Biochemist: The target is the HTH-type transcriptional regulator ywnA, and the site is a patch of helices and adjoining loops. The binder is an 82-residue minibinder.

The target sequence is: MNNLRFATAIHILVLTEKFKGQLITSDFIAGSINVNPVVVRREIKFLKEAGFIDSKKGKEGGIYLVKDSADILLGDVYKIVNQENVFGRMNHTNPECPVGKQMNNNLEKLFDDAESELIKSLNHKTLKQFCDEFQ

The starting binder is: SAEVRKLERELRQAFDLLKLSRQMLAAVRRQEAADEANGTATRERKAMARRNKRSLKDQIRRSKRRIRELKRELRRAKRRNQ

Structure prediction before any mutation:
């Protein structure tokens, strides 16, 4: 359940692409998203560590995009904000049951395949292409 | 020239950001007035409005400065590429 973090990260990136050539502040971004600035600053930290954006310090500082938006796949953004399996944990099943013995290994494969398809779907679109959907 | 076209693009983006910042500030002020009129101005909503107004006023100031700088740079670049 990482939809809010993904949506927040995408919103930050869209603003930095839309206003490339300008420095924008985390407080301005927080106003656009309508969330507490702490949430935005946290996501900015992760996006900087991933090499998508950087910041300039000081009174006239701000945030800017450093990676070409055409090279940013939306699935890559998803991986940055999603550090755990989408479906969560598995049970400690009974190994004396043939189904229980095999359950978690088979579930792991099922979950990995489903997440791989999710990422493939997101990767059909770059940040630039997504930005083009905004007026 | 490529230099001139880049500066013209950045100047347009600076004007767009200024316009958006002014529109957002006006919207915050309208919502603030509506909250007061409707009796729905909670502590949280008031605090959010104050923060948003401060950041938008700051962005407006920054954008005005950036526009002045870009206009100067554009004039110099046009002379170099005349």
């Amino acid at each position: 359940m990482n939809n809010l973090r993904f949506a927040t990260a995408i919103h930050i990136l869209v603003l930095t692409e839309k206003f490339k050539g300008q420095l924008i502040t985390s407080d301005f971004i927080a106003g656009s998203i309508n969330v507490n600035p702490v949430v935005v600053r946290r996501e900015i930290k992760f996006l900087k560590e991933a090499g998508f954006i950087d910041s300039k310090k000081g009174k006239e500082g701000g945030i800017y995009l450093v990676k070409d938006s055409a090279d940013i796949l939306l699935g890559d953004v998803y991986k940055i904000v999603n550090q755990e399996n989408v479906f969560g944990r598995m049970n400690h099943t009974n190994p004396e049951c043939p189904v229980g013995k095999q359950m978690n290994n088979n579930l792991e494969k099922l979950f990995d395949d489903a997440e791989s398809e999710l990422i493939k779907s997101l990767n059909h679109k770059t940040l630039k292409q997504f930005c083009d959907e905004f007026q | 020239s490529a230099e001139v076209r880049k500066l013209e693009r950045e100047l347009r983006q600076a004007f767009d950001l200024l316009k958006l910042s002014r529109q957002m500030l006006a919207a915050v002020r309208r919502q603030e007035a509506a909250d007061e009129a409707n009796g729905t101005a909670t502590r949280e909503r008031k605090a959010m409005a104050r923060r948003n107004k401060r950041s938008l006023k700051d962005q407006i100031r920054r954008s005005k400065r950036r526009i002045r700088e870009l206009k100067r740079e554009l004039r110099r670049a046009k002379r170099r590429n005349q």

How do they meet?

Structural biologist: All the structures and binding outcomes here are computed, not measured. The binder's first helix lies against target Phe19, Phe28 and the loop around Gln22. Its second helix also covers target Phe28, and reaches Asp27 and the loop around Glu60. Each variant is compared with the parent, meaning the best design so far.

Biochemist: Binder Leu56, in the second helix, rests on target Phe28. True or false: the Leu56→Phe variant binds less tightly than the parent does.

Structural biologist: False; it is predicted to bind far more tightly, and becomes the parent. Phe56 keeps the contact with target Phe28 and also reaches Gly31. Glycine has no side chain, so it probably leaves an open surface that the broader ring can cover.

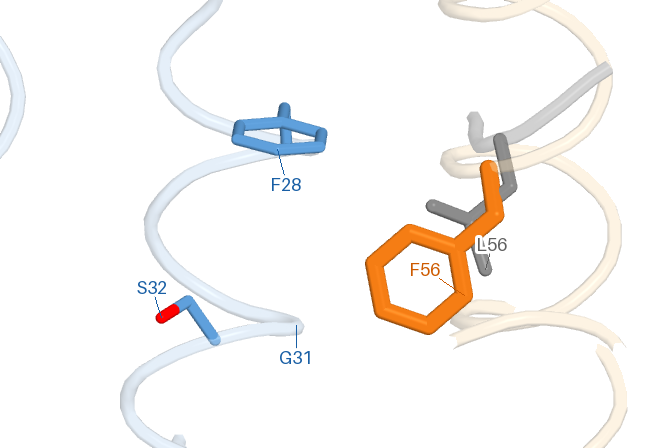
Leu56→Phe, with the old side chain in gray, the new one in orange, and target Phe28, Gly31 and Ser32 in blue. Only one of the repeated predictions is pictured each time, with dashes for its possible hydrogen bonds; the discussion ignores those that don't recur across predictions.

Biochemist: Met48, in the same binder helix, only grazes target Asn34. Would Met48→Asn be considered an affinity-maturing change?

Structural biologist: No, predicted affinity stays flat, and the parent stands. Asn48 makes no lasting contact, which suggests that the methionine contributes little.

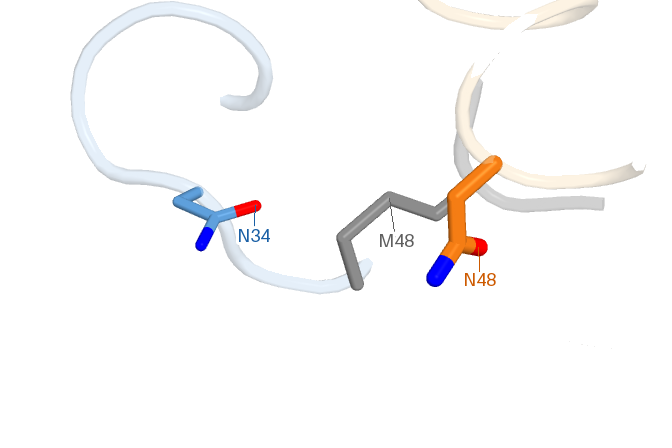
Met48→Asn beside target Asn34.

Biochemist: Binder Arg51, also in the second helix, brushes target Asn36 and Pro37. Does Arg51→Pro reduce binding?

Structural biologist: Yes, it reduces predicted binding. Pro51 has no stable contact with the target. Binder Arg61 gains a salt bridge to target Glu60, but binder Gln13 and Arg62 lose their hydrogen bonds to the backbone of target Lys20 and Leu23, respectively. Proline lacks the amide hydrogen that a helix relies on, so it may distort the binder.

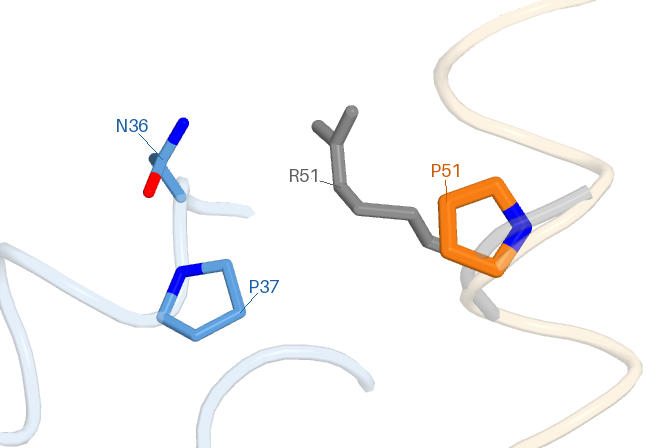
Arg51→Pro with target Asn36 and Pro37.

Biochemist: In the first helix, binder Leu17 sits among target Phe19, Gln22, Ile24 and Phe28. What's the verdict on Leu17→Trp?

Structural biologist: Unfavourable, with far weaker modelled binding. Trp17 touches target Phe19, Gly21 and Gln22 but loses Ile24 and Phe28, and the backbone hydrogen bond from binder Glu10 to target Gln22 disappears. The indole is probably too bulky for this space.

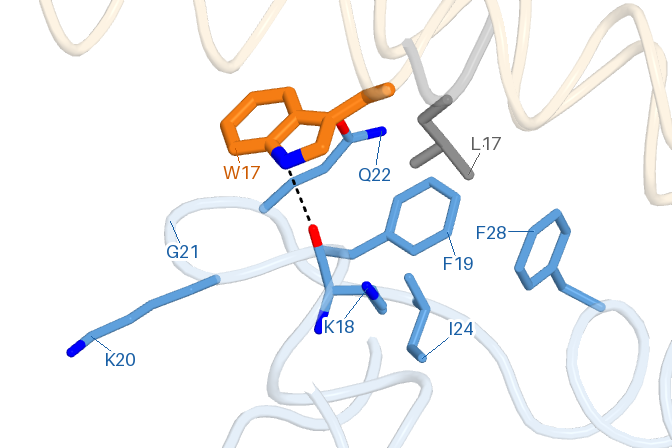
Leu17→Trp with target Phe19, Gly21, Gln22, Ile24 and Phe28.

Biochemist: Take that leucine again, with the same neighbours. True or false: the Leu17→Phe variant binds less tightly than the parent.

Structural biologist: True, it is expected to bind far less tightly. Phe17 keeps the leucine's partners, yet hydrogen bonds from binder Glu10, Gln13 and Arg62 to the target's Lys20–Leu23 loop are lost. The ring may wedge the surfaces apart.

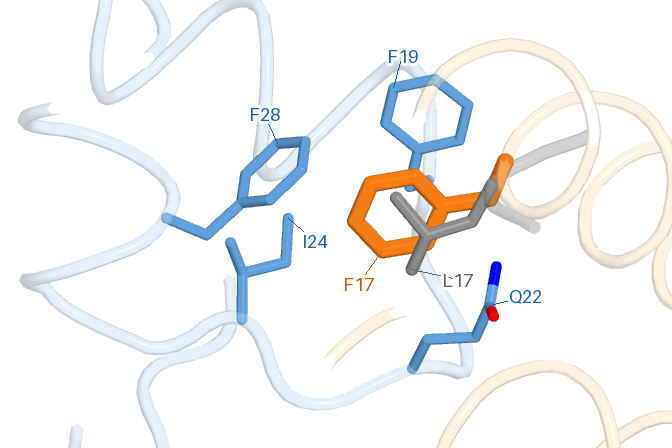
Leu17→Phe among target Phe19, Gln22, Ile24 and Phe28.

Biochemist: Binder Ser55, in the second helix, lies against target Asp27. Would Ser55→Leu mature affinity?

Structural biologist: No, it sharply erodes predicted affinity. The binder cannot be placed reliably, so there are no new contacts to interpret. Possibly a larger, nonpolar side chain fits poorly so close to the aspartate.

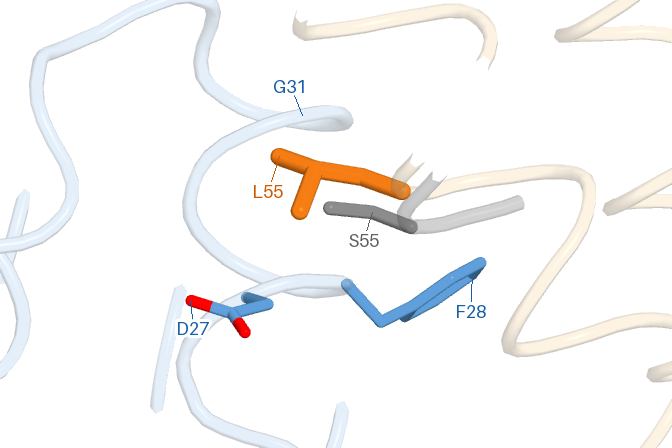
Ser55→Leu with target Asp27, Phe28 and Gly31.

Biochemist: Binder Glu10, in the first helix, touches target Gly21 and makes a backbone hydrogen bond to Gln22. Binder Arg62, in the second, leans on target Glu60 and hydrogen-bonds to the backbone of Leu23, Lys59 and Gly61. Does Glu10→Gln/Arg62→Asp reduce binding?

Structural biologist: Yes, computed binding falls. Gln10 keeps the backbone bond, while Asp62 holds on to nothing. A short, acidic side chain cannot donate hydrogen bonds as arginine does, and target Glu60 may repel it. That is a plausible cause, though the two substitutions are not separated.

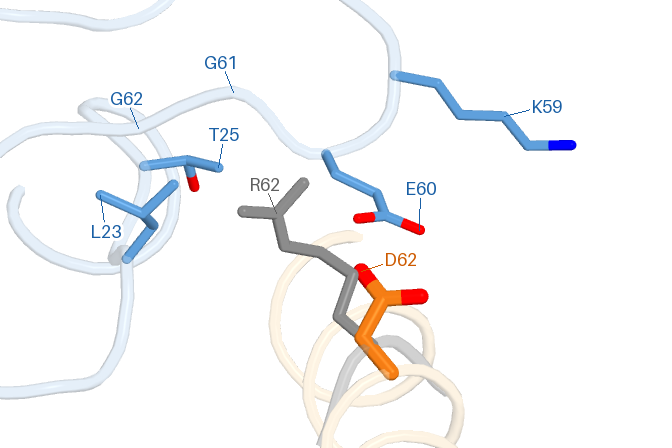
Arg62→Asp with target Leu23, Lys59, Glu60 and Gly61.

Biochemist: Binder Leu70, further along the second helix, just reaches target Gln22. What's the verdict on Leu70→His?

Structural biologist: Neutral. Predicted binding is about the same, so the leucine stays. His70 hydrogen-bonds to target Gln22, but binder Arg62 loses its bond to target Leu23, and the effects may cancel.

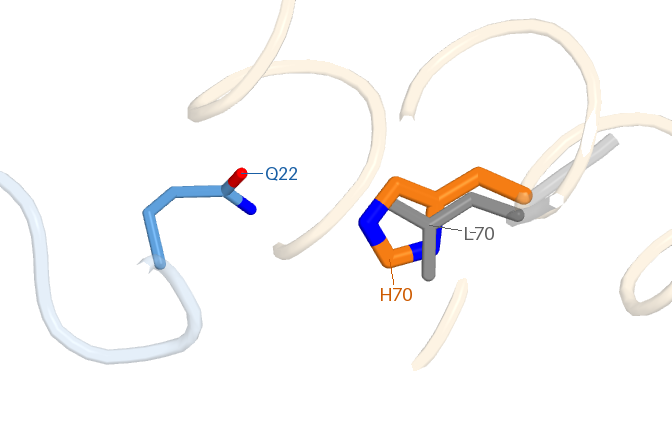
Leu70→His beside target Gln22.

Biochemist: Back to binder Leu17, against target Phe19, Gln22, Ile24 and Phe28. True or false: the Leu17→Met variant binds less tightly than the parent.

Structural biologist: True, and the predicted loss is large. Met17 touches the same residues, and binder Gln13 gains a backbone hydrogen bond to target Gln22 as binder Glu10 loses its own. Those contacts hardly explain the drop, though methionine, like the aromatic residues, is longer than leucine and may crowd the site.

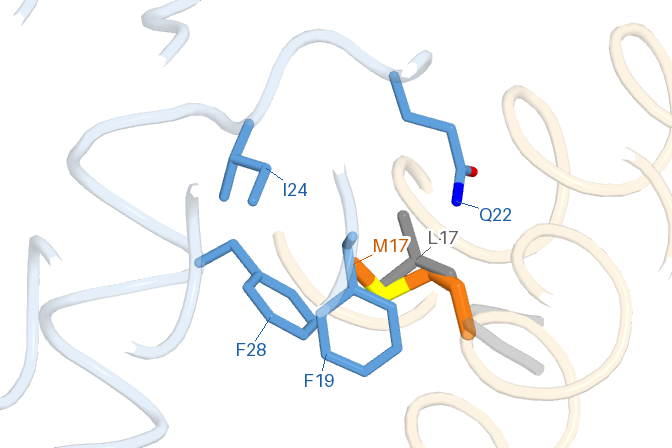
Leu17→Met among target Phe19, Gln22, Ile24 and Phe28.

Biochemist: Binder Leu20, in the first helix, contacts target Phe19 and Phe28. Would Leu20→Thr count as affinity-maturing?

Structural biologist: No, modelled affinity stays roughly level, and the parent is kept. Thr20 retains target Phe19 but not Phe28, and binder Arg62 lets go of target Leu23. Neither lost contact seems essential.

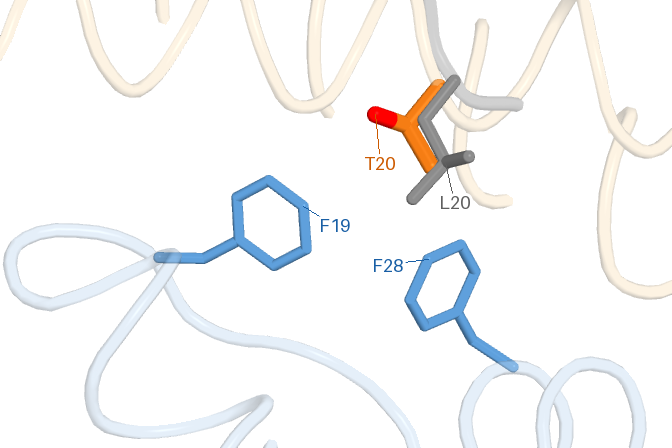
Leu20→Thr with target Phe19 and Phe28.

Biochemist: Consider binder Arg51 again, at the fringe of target Asn36 and Pro37. Does Arg51→Leu reduce binding?

Structural biologist: No, predicted binding holds, though the substitution is not carried forward. Leu51 settles against target Pro37. The arginine's charge therefore looks dispensable, which supports the idea that proline's problem lies in the backbone.

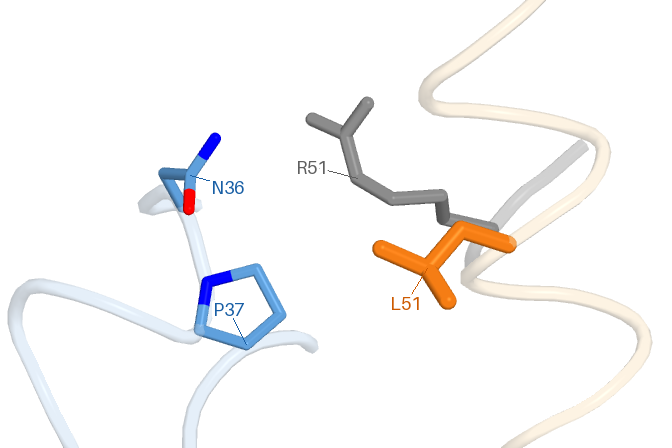
Arg51→Leu with target Asn36 and Pro37.

Biochemist: In the first helix, binder Gln13 hydrogen-bonds to the backbone of target Lys20, and binder Ala14 skims target Gln22. What's the verdict on Gln13→Glu/Ala14→Asn?

Structural biologist: Unfavourable, with much weaker binding expected. Glu13 only brushes target Gly21 and Gln22, Asn14 stays marginal, and binder Glu10 loses its backbone bond. Glutamate cannot donate a hydrogen bond to a backbone carbonyl, which may matter, but either substitution could be responsible.

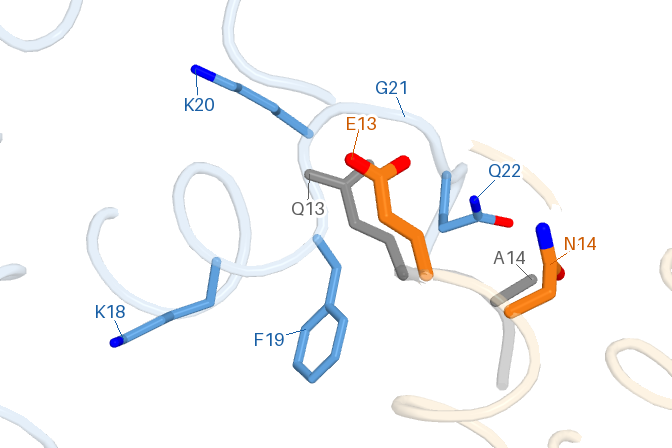
Gln13→Glu/Ala14→Asn along target Lys18 to Gln22.

Biochemist: Binder Gln59, in the second helix, lies on target Phe28. True or false: the Gln59→Ile variant binds less tightly than the parent.

Structural biologist: True, it is predicted to bind far less tightly. No dependable arrangement of the complex emerges, so contacts cannot tell us why. Isoleucine branches close to the backbone and has no polar tip, and either feature might suit this spot badly.

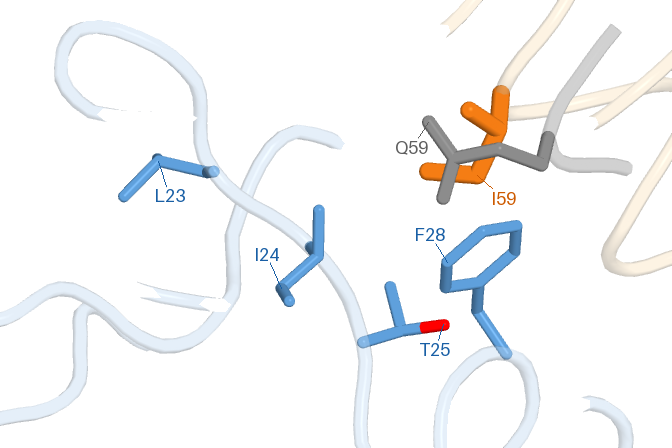
Gln59→Ile with target Leu23, Ile24, Thr25 and Phe28.

Biochemist: In that same helix, binder Asn52 lightly touches target Gly31 and Asn34, and binder Arg66 hydrogen-bonds to the backbone of target Gly21. Would Asn52→Val/Arg66→Asp mature affinity?

Structural biologist: No, it greatly erodes computed affinity. Val52 nestles against target Gly31, but Asp66 gives up the hydrogen bond and scarcely reaches target Gln22. Binder Glu10 and Arg62 also lose their bonds to target Gln22 and Lys59, respectively. A looser hold on the loops is a likely reason, though neither substitution is isolated.

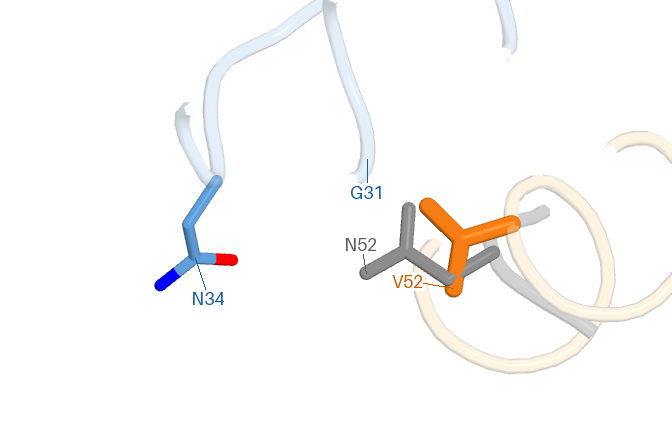
Asn52→Val with target Gly31 and Asn34.

Biochemist: In the first helix, binder Gln13 bonds to the backbone of target Lys20, while binder Leu17 contacts target Phe19, Gln22, Ile24 and Phe28. Does Gln13→Asn/Leu17→Asn reduce binding?

Structural biologist: No, it increases predicted binding, and this variant becomes the parent. Both asparagines hydrogen-bond to the backbone of target Lys18, and Asn17 still touches target Phe19. Binder Glu10 loses its backbone bond, but binder Arg51 now meets target Asp27, binder Gln59 meets target Phe19, and binder Arg61 forms a salt bridge with target Glu60. Compact polar side chains may let both helices seat better, though the credit belongs to the pair.

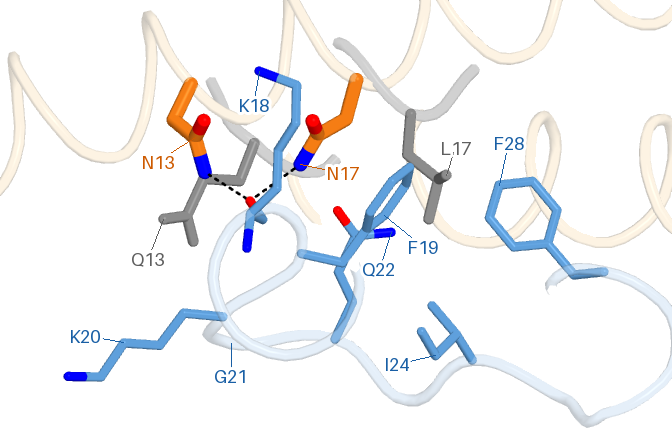
Gln13→Asn/Leu17→Asn with target Lys18, Phe19, Lys20, Gln22, Ile24 and Phe28.

Biochemist: So binder Asn17 now touches target Phe19 and bonds to the backbone of Lys18. What's the verdict on Asn17→Thr?

Structural biologist: Favourable: modelled binding improves, and the substitution is kept. Thr17 stays against target Phe19 and hydrogen-bonds to Gln22 instead of Lys18. Binder Gln59 gains hydrogen bonds to target Gln22 and the backbone of Leu23. The small threonine probably leaves room for that glutamine to reach the loop.

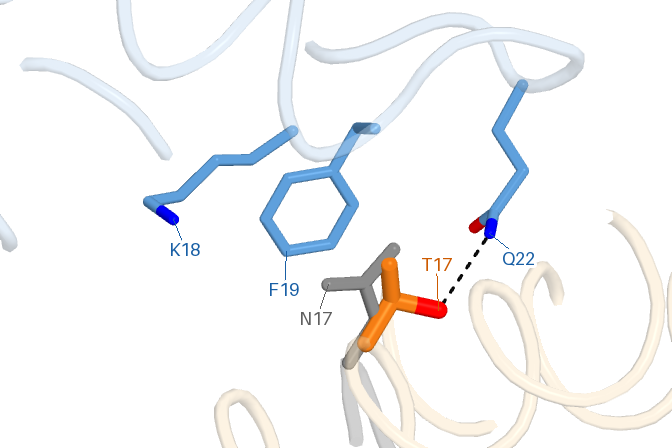
Asn17→Thr with target Lys18, Phe19 and Gln22.

Biochemist: Which design ranks highest overall?

Structural biologist: The one carrying Gln13→Asn/Leu17→Thr/Leu56→Phe. It is predicted to bind far better than the starting binder, and its interface is modelled with confidence.

Its sequence is: SAEVRKLERELRNAFDTLKLSRQMLAAVRRQEAADEANGTATRERKAMARRNKRSFKDQIRRSKRRIRELKRELRRAKRRNQ

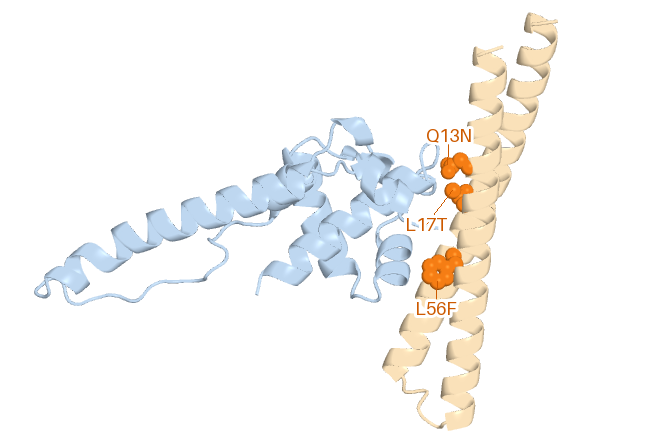
The whole final complex, with the target in pale blue, the binder in pale orange, and side chains that differ from the start as orange spheres.

Biochemist: What does this target want from a binder?

Structural biologist: The predictions favour phenylalanine at binder position 56, covering target Phe28 and Gly31. In the first helix they favour compact polar residues: Asn13 bonding to the backbone of target Lys18, and Thr17 against target Phe19 and Gln22. In the second helix they favour keeping the small Ser55 beside target Asp27, and Gln59, which both packs and hydrogen-bonds. The arginines also seem worth keeping, although the evidence comes from contacts and paired substitutions. Binder Arg62 grips the target's loop backbone, binder Arg61 and Arg65 pair with target Glu60, and binder Arg66 lies over target Gly21 and Gln22.

Binder positions 20, 48 and 70 look tolerant, as does 51 when given leucine. The predictions argue against long or bulky side chains at 17, proline at 51, leucine at 55 and isoleucine at 59, and probably against acidic residues at 13, 62 and 66, where the target's backbone offers partners for hydrogen-bond donors.